Side-chain changes in a minibinder against a phage gp6-like connector protein

A methionine near the end of the target's C-terminal helix marks the site examined here, with leucines and an isoleucine nearby and a short acidic tail just beyond. The target is the phage gp6-like head-tail connector protein from Enterococcus, possibly a single domain of it, and the binder is a helical protein of 75 residues. All structures and outcomes are computational predictions, untested by experiment.

Target sequence: MNKEQANELATKELANFKKRMKIFGKSEDENLENILSASFMRINQLVGPYDANNDLNFIELVFERSRYAYNDSIEYFEGNFQSFILDYSLQNMIMDGD

Starting binder sequence: MKQLQRMKAMYKAIEIAPTATKEEFEAFIASLPDQSASEKAKRLRYQIRAAYKELQEKPGEKERNLAIVQKQIDQ

Predicted complex (target, then binder):
Amino acid sequence: MNKEQANELATKELANFKKRMKIFGKSEDENLENILSASFMRINQLVGPYDANNDLNFIELVFERSRYAYNDSIEYFEGNFQSFILDYSLQNMIMDGD
Amino acid sequence: MKQLQRMKAMYKAIEIAPTATKEEFEAFIASLPDQSASEKAKRLRYQIRAAYKELQEKPGEKERNLAIVQKQIDQ
């Protein structure tokens, strides 16, 4: 996933993320999009490619990483979600075959 | 490398992670059959290292991690 693809997905999911965080108004939109974009790229690296047809675990990880980043706690995300990331990363390896 | 072989490698990594020394763990990583830069090989090694770090800090999480991998093997 490149930066342009991540930015497009961040813009697409911004409204959903704001609803989850109960953030109203638009004053933080640029910051939130940057956080979301970084999260899309990092989760892609950790668990493999985003699949729009089976995306619930991917989006959940993106939103939780973004919540940690928004709360200045990004260093704790991967440890706290280690088993979830492992589970999904293994599932995604099956889809790619050998 | 077959996915079953990757899952078995992860299972072994979790088994040793709470008690393995860093030297023993690095030897385990070096013993993996696929040392390439392929995405699956890189992700497997990354996830093995992440499990080692977490289980060194929280060894009680071993059984939860084994259950996750066993579920994947049973599929």

The starting binder meets the target through helices 1, 3 and 4. Each mutant carries one change and is compared with the incumbent, the best design up to that point.

The M7I mutant is built from the starting design and is predicted to be the weaker binder. In helix 1, methionine and isoleucine both pack against target I94, but binder K40 loses touch with target M93. The branched, less flexible isoleucine may seat the helix differently.

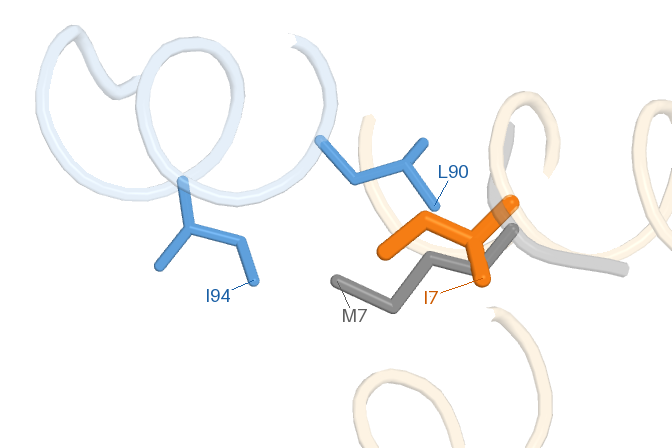
M7I near target L90 and I94, with the old side chain in gray, the new one in orange and target residues in blue. Throughout, dashed lines are the polar contacts of just the one model drawn; a bond that most other predictions lack is treated as absent in the text.

Under L44I, in helix 3, predicted affinity hardly moves. Leucine only grazes target M93, whereas isoleucine packs against it. Binder M7 meanwhile trades target I94 for L90, and some backbone hydrogen bonds disappear, so gains and losses may cancel.

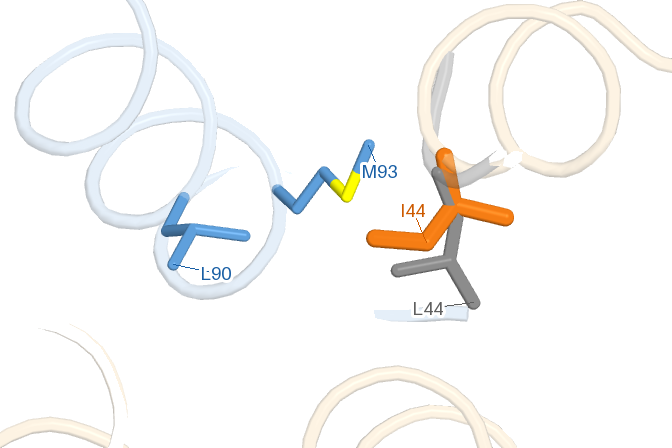
L44I with target L90 and M93.

For R43F, computed affinity is far lower than the incumbent's. The helix 3 arginine hydrogen bonds to the backbone of target V47, lies against V47, G48 and M93, and forms a salt bridge with D96. Phenylalanine can supply none of the polar interactions, and the mutant yields no reliable model of the complex.

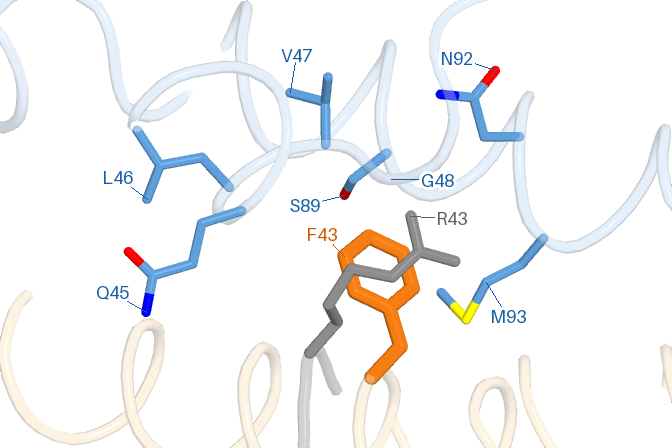
R43F with target Q45 to G48, S89, N92 and M93.

The change R43V loosens the binder's predicted hold. Valine keeps the packing on target V47 and M93 but gives up the backbone hydrogen bond and the D96 salt bridge. Hydrophobic contact alone appears to be an incomplete substitute for arginine.

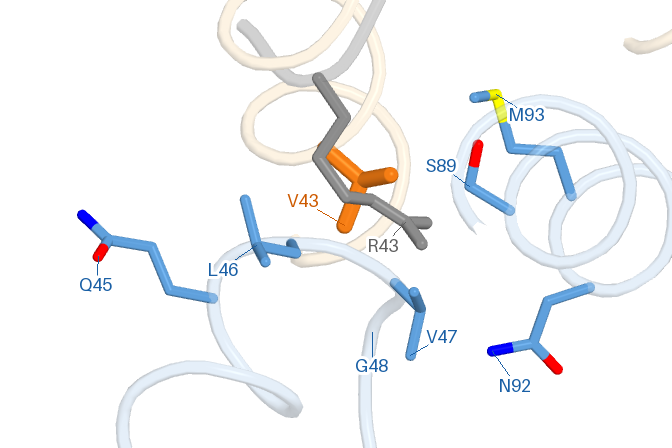
R43V with target Q45 to G48, S89, N92 and M93.

A50H, made in helix 3 of the incumbent, gives a much weaker binder in the prediction. Alanine scarcely reaches target Q82, while histidine packs on L46 and hydrogen bonds to E78. Despite these additions, binder K40 loses target M93, and the polar ring may be accommodated at the expense of the surrounding fit.

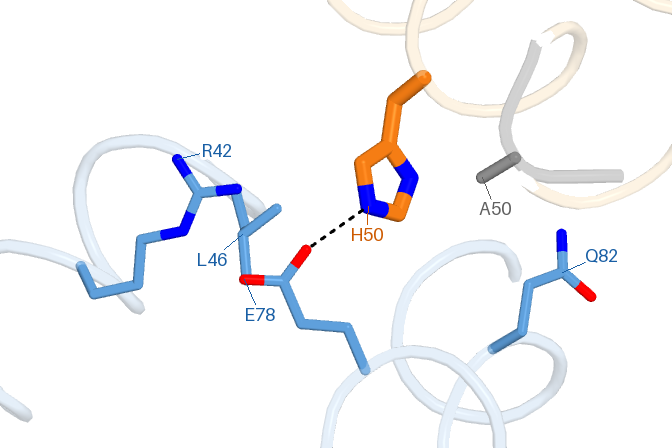
A50H with target R42, L46, E78 and Q82.

With R43Q, modelled affinity moves downward. Glutamine retains only the packing on target M93. It is polar but shorter than arginine and neutral, so the substitutions at this position together suggest a need for both reach and positive charge.

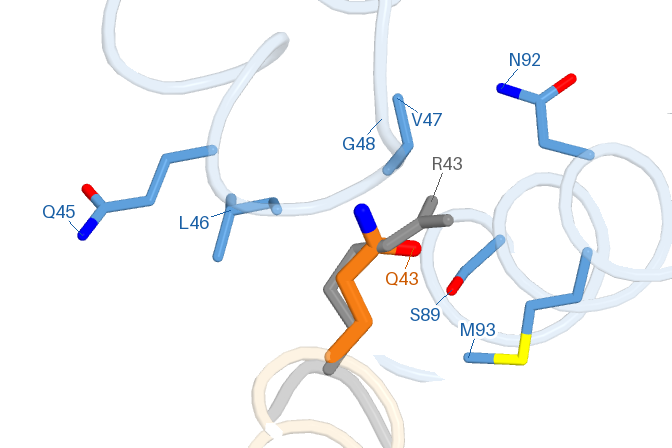
R43Q with target Q45 to G48, S89, N92 and M93.

Mutant M7L has a predicted affinity similar to the incumbent's. Leucine packs on target L90 instead of I94, exchanging one hydrophobic partner for another, although binder Q72 loses its hydrogen bonding to target D87. Leucine branches farther from the backbone than isoleucine, which may explain why it is better tolerated.

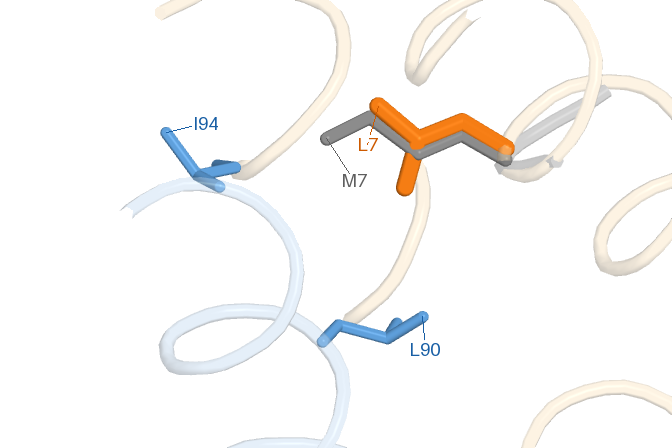
M7L with target L90 and I94.

The effect of Y46R is a looser computed hold on the target. The helix 3 tyrosine hydrogen bonds to target R42 and E78 and packs on L46. Arginine keeps the L46 contact and reaches the backbone of Q45, but it drops the tyrosine's hydrogen bonds and brings a positive charge close to R42. Repulsion plausibly contributes.

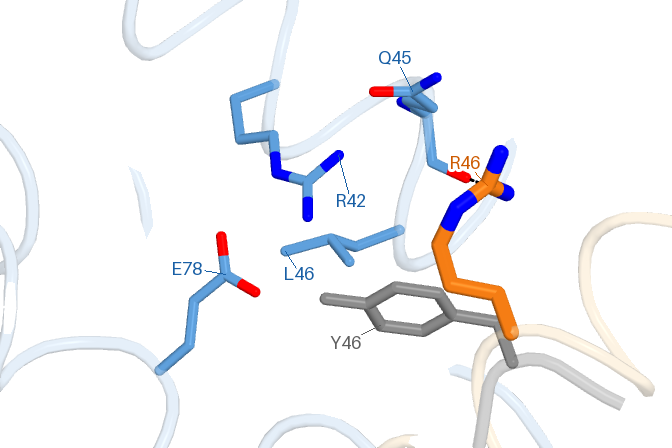
Y46R with target R42, Q45, L46 and E78.

The I68M mutant is predicted to be the stronger binder and becomes the incumbent. In helix 4, isoleucine packs on target S83 and D87, whereas the longer methionine lies across D87, L90 and Q91. The whole pose shifts, and binder Q3 moves from the backbone of target L90 to that of M93, also touching D96 and G97. The benefit may come from this reseating as well as from the methionine itself.

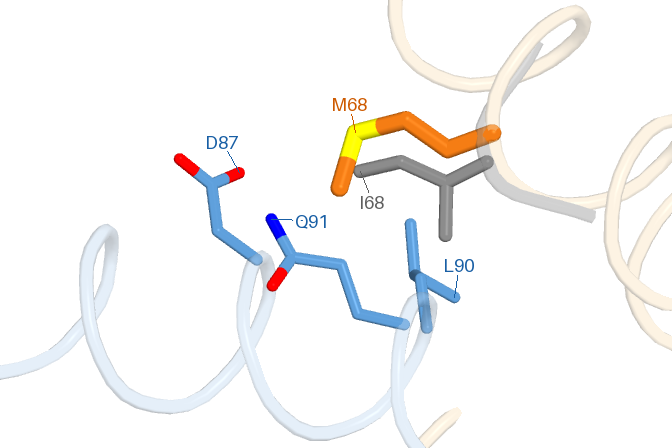
I68M with target D87, L90 and Q91, the old binder laid onto the new pose.

Under R6K, expected affinity falls sharply from that of the I68M incumbent. The helix 1 arginine forms a salt bridge with target D98, while lysine packs on M93 instead. Since the charge is unchanged, the length and broad hydrogen-bonding head of arginine probably matter for reaching the tail.

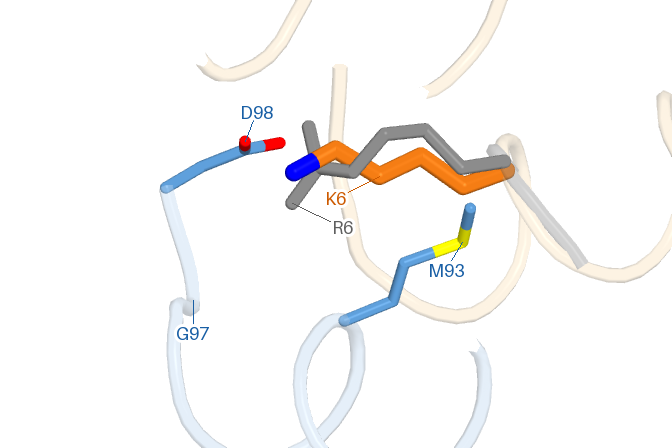
R6K with target M93, G97 and D98, the old binder laid onto the new pose.

For E54T, predicted affinity is far lower. In the incumbent, this helix 3 glutamate hydrogen bonds to target Q82 and S83 and packs on S83 and L86. Threonine merely packs on Q82. The pose shifts and binder M10 loses target L90 and M93, suggesting that the long glutamate helps position the entire binder.

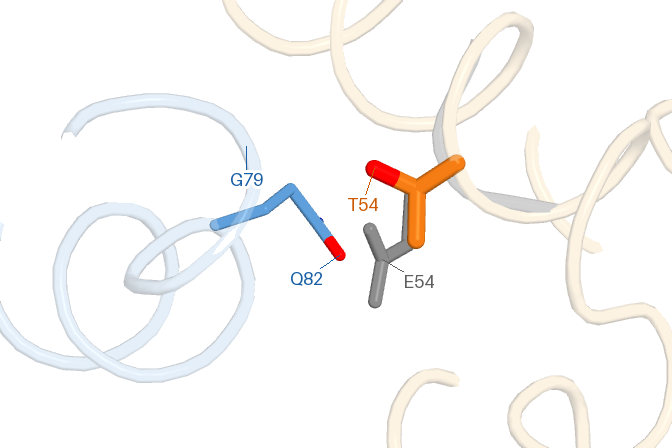
E54T with target G79 and Q82, the old binder laid onto the new pose.

The change Q47D greatly loosens the modelled hold. Glutamine, in helix 3, hydrogen bonds to the backbone of target L46 and packs on S89. With aspartate, no trustworthy pose emerges. The shorter, charged side chain lacks an amide donor and is probably ill suited to the largely hydrophobic surroundings.

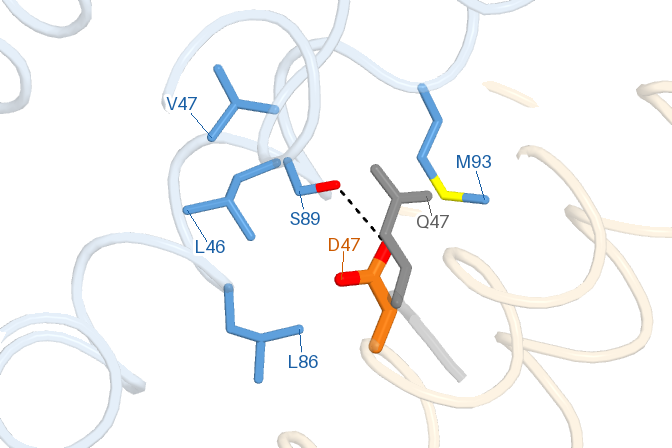
Q47D with target L46, V47, L86, S89 and M93.

Built from the same incumbent, V69P is predicted to bind much more weakly. Valine packs on target L90 from helix 4, and the proline mutant cannot be placed with confidence. Proline has no backbone NH and tends to break helices, so the likely cause is distortion of the helix that also carries binder M68 and Q72.

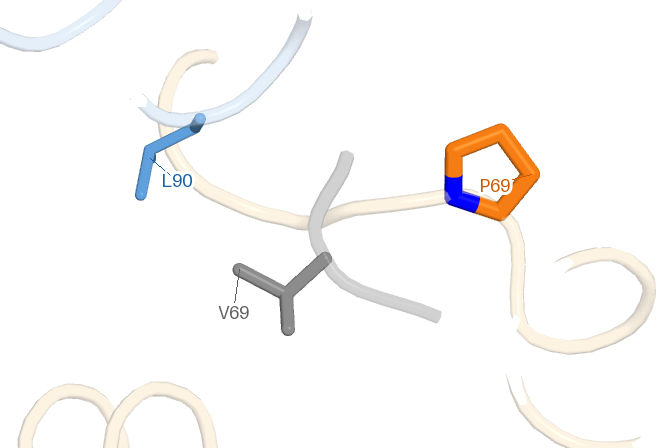
V69P with target L90, the mutant laid onto the earlier design's pose.

With Q47M, computed affinity drops steeply. Methionine packs on target S89, L90 and M93, more widely than glutamine, but makes no hydrogen bond to the L46 backbone. Taken with the aspartate result, this points to the glutamine amide as the feature that matters.

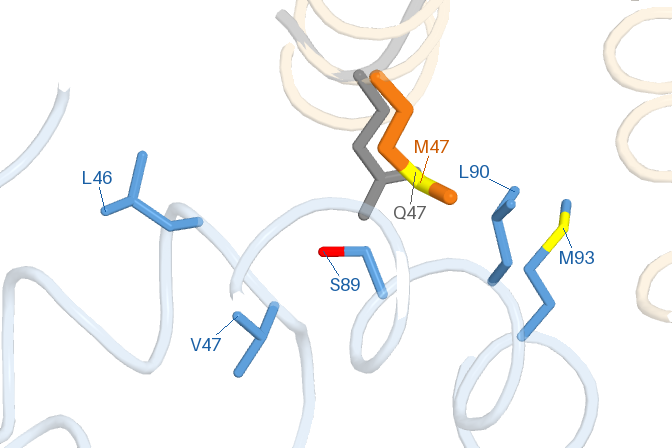
Q47M with target L46, V47, S89, L90 and M93.

Mutant Q3E shows lower predicted affinity than the incumbent. Near the start of helix 1, glutamine hydrogen bonds to the backbone of target M93 and packs on D96 and G97. Glutamate keeps only the G97 contact. It cannot donate to a backbone carbonyl, and its charge is probably unwelcome beside target D96 and D98.

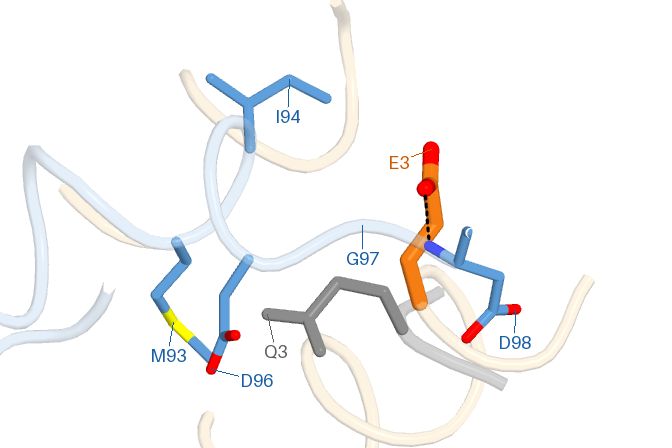
Q3E with target M93, I94, D96, G97 and D98.

The effect of A50L is a tighter predicted hold, and the change is carried forward alongside I68M. Alanine here only brushes target L86, whereas leucine packs on Q82, I85 and L86. Binder Q47 also gains a hydrogen bond to target S89. Leucine seems to fill a hydrophobic gap, and the contrast with histidine suggests that bulk alone is insufficient, although that mutant was made before the pose shifted.

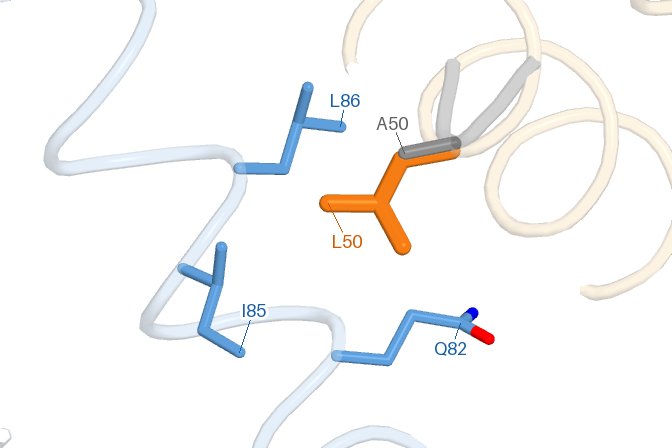
A50L with target Q82, I85 and L86.

The R64K mutant, built on the I68M and A50L incumbent, is predicted to be neither stronger nor weaker. Either side chain forms a salt bridge from helix 4 to target D87, so a positive charge appears sufficient. The loss of the bridge between binder K40 and target D98 has no evident cost.

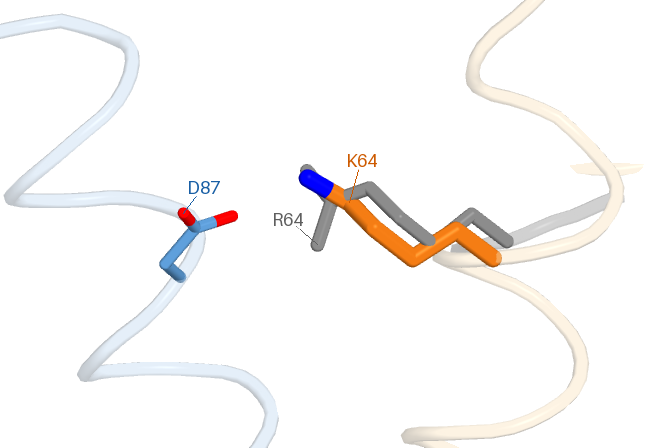
R64K with target D87.

Under K53H, modelled affinity stays about level. The helix 3 lysine hydrogen bonds to and packs on target Q82, which histidine scarcely touches, while binder Y46 gains packing on target E78. The lysine's contribution is apparently small or easily offset.

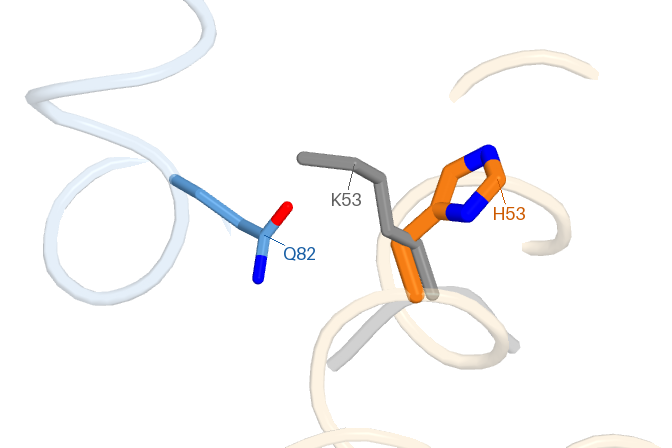
K53H with target Q82.

For K2R, predicted affinity is similar to the incumbent's. Both residues sit in the binder's N-terminal loop and make only glancing contact with target D98, consistent with a peripheral position. The incumbent stands.

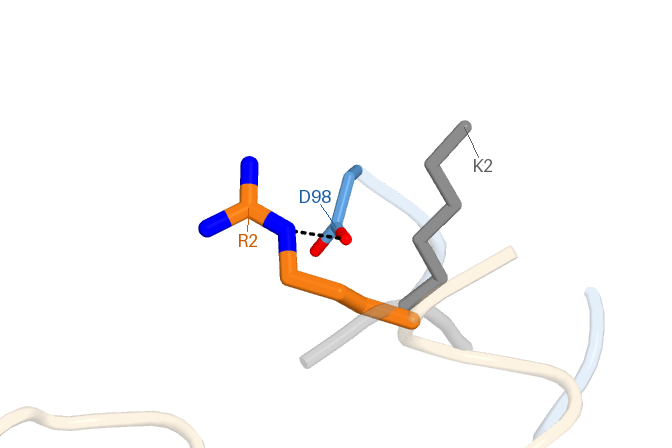
K2R with target D98.

The best design overall carries I68M and A50L. Its interface is modelled with confidence, and it is predicted to bind far better than the starting design.

Final binder sequence: MKQLQRMKAMYKAIEIAPTATKEEFEAFIASLPDQSASEKAKRLRYQIRLAYKELQEKPGEKERNLAMVQKQIDQ

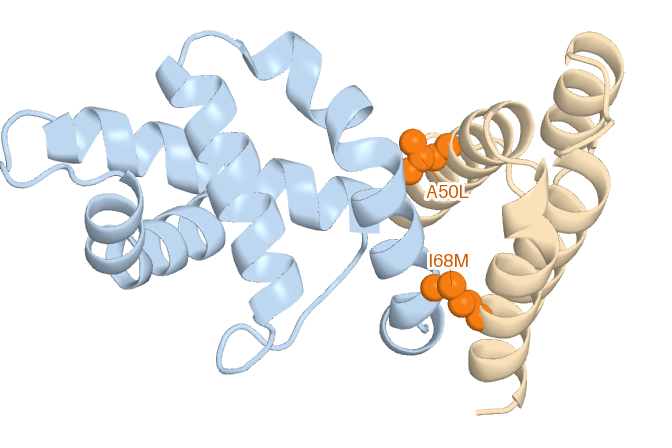
The final complex, with the target in pale blue, the binder in pale orange and side chains that differ from the start as orange spheres.

The predictions favor a binder that covers the hydrophobic face of the target's C-terminal helix. Leucine at binder position 50 suits target I85 and L86, and methionine at 68 suits the surface around L90. Binder V69 and M10 also cover L90, and position 7 accepts methionine or leucine near L90 and I94.

Around this core, the predictions favor specific polar side chains. Binder R43 and R6 pair with target D96 and D98, and lysine or arginine at 64 pairs with D87. Binder Q47 and Q3 offer neutral amides to the backbone of target L46 and M93. Binder E54 reaches target Q82 and S83, and Y46 lies on target L46 while hydrogen bonding to E78. Binder positions 2, 44 and 53 tolerate the changes tried.

The predictions disfavor negative charge beside the acidic tail, positive charge beside target R42, proline within helix 4, histidine at binder position 50 and isoleucine at 7. They also disfavor shortening binder R6, R43 or E54, and trading the polar interactions of R43 or Q47 for hydrophobic packing.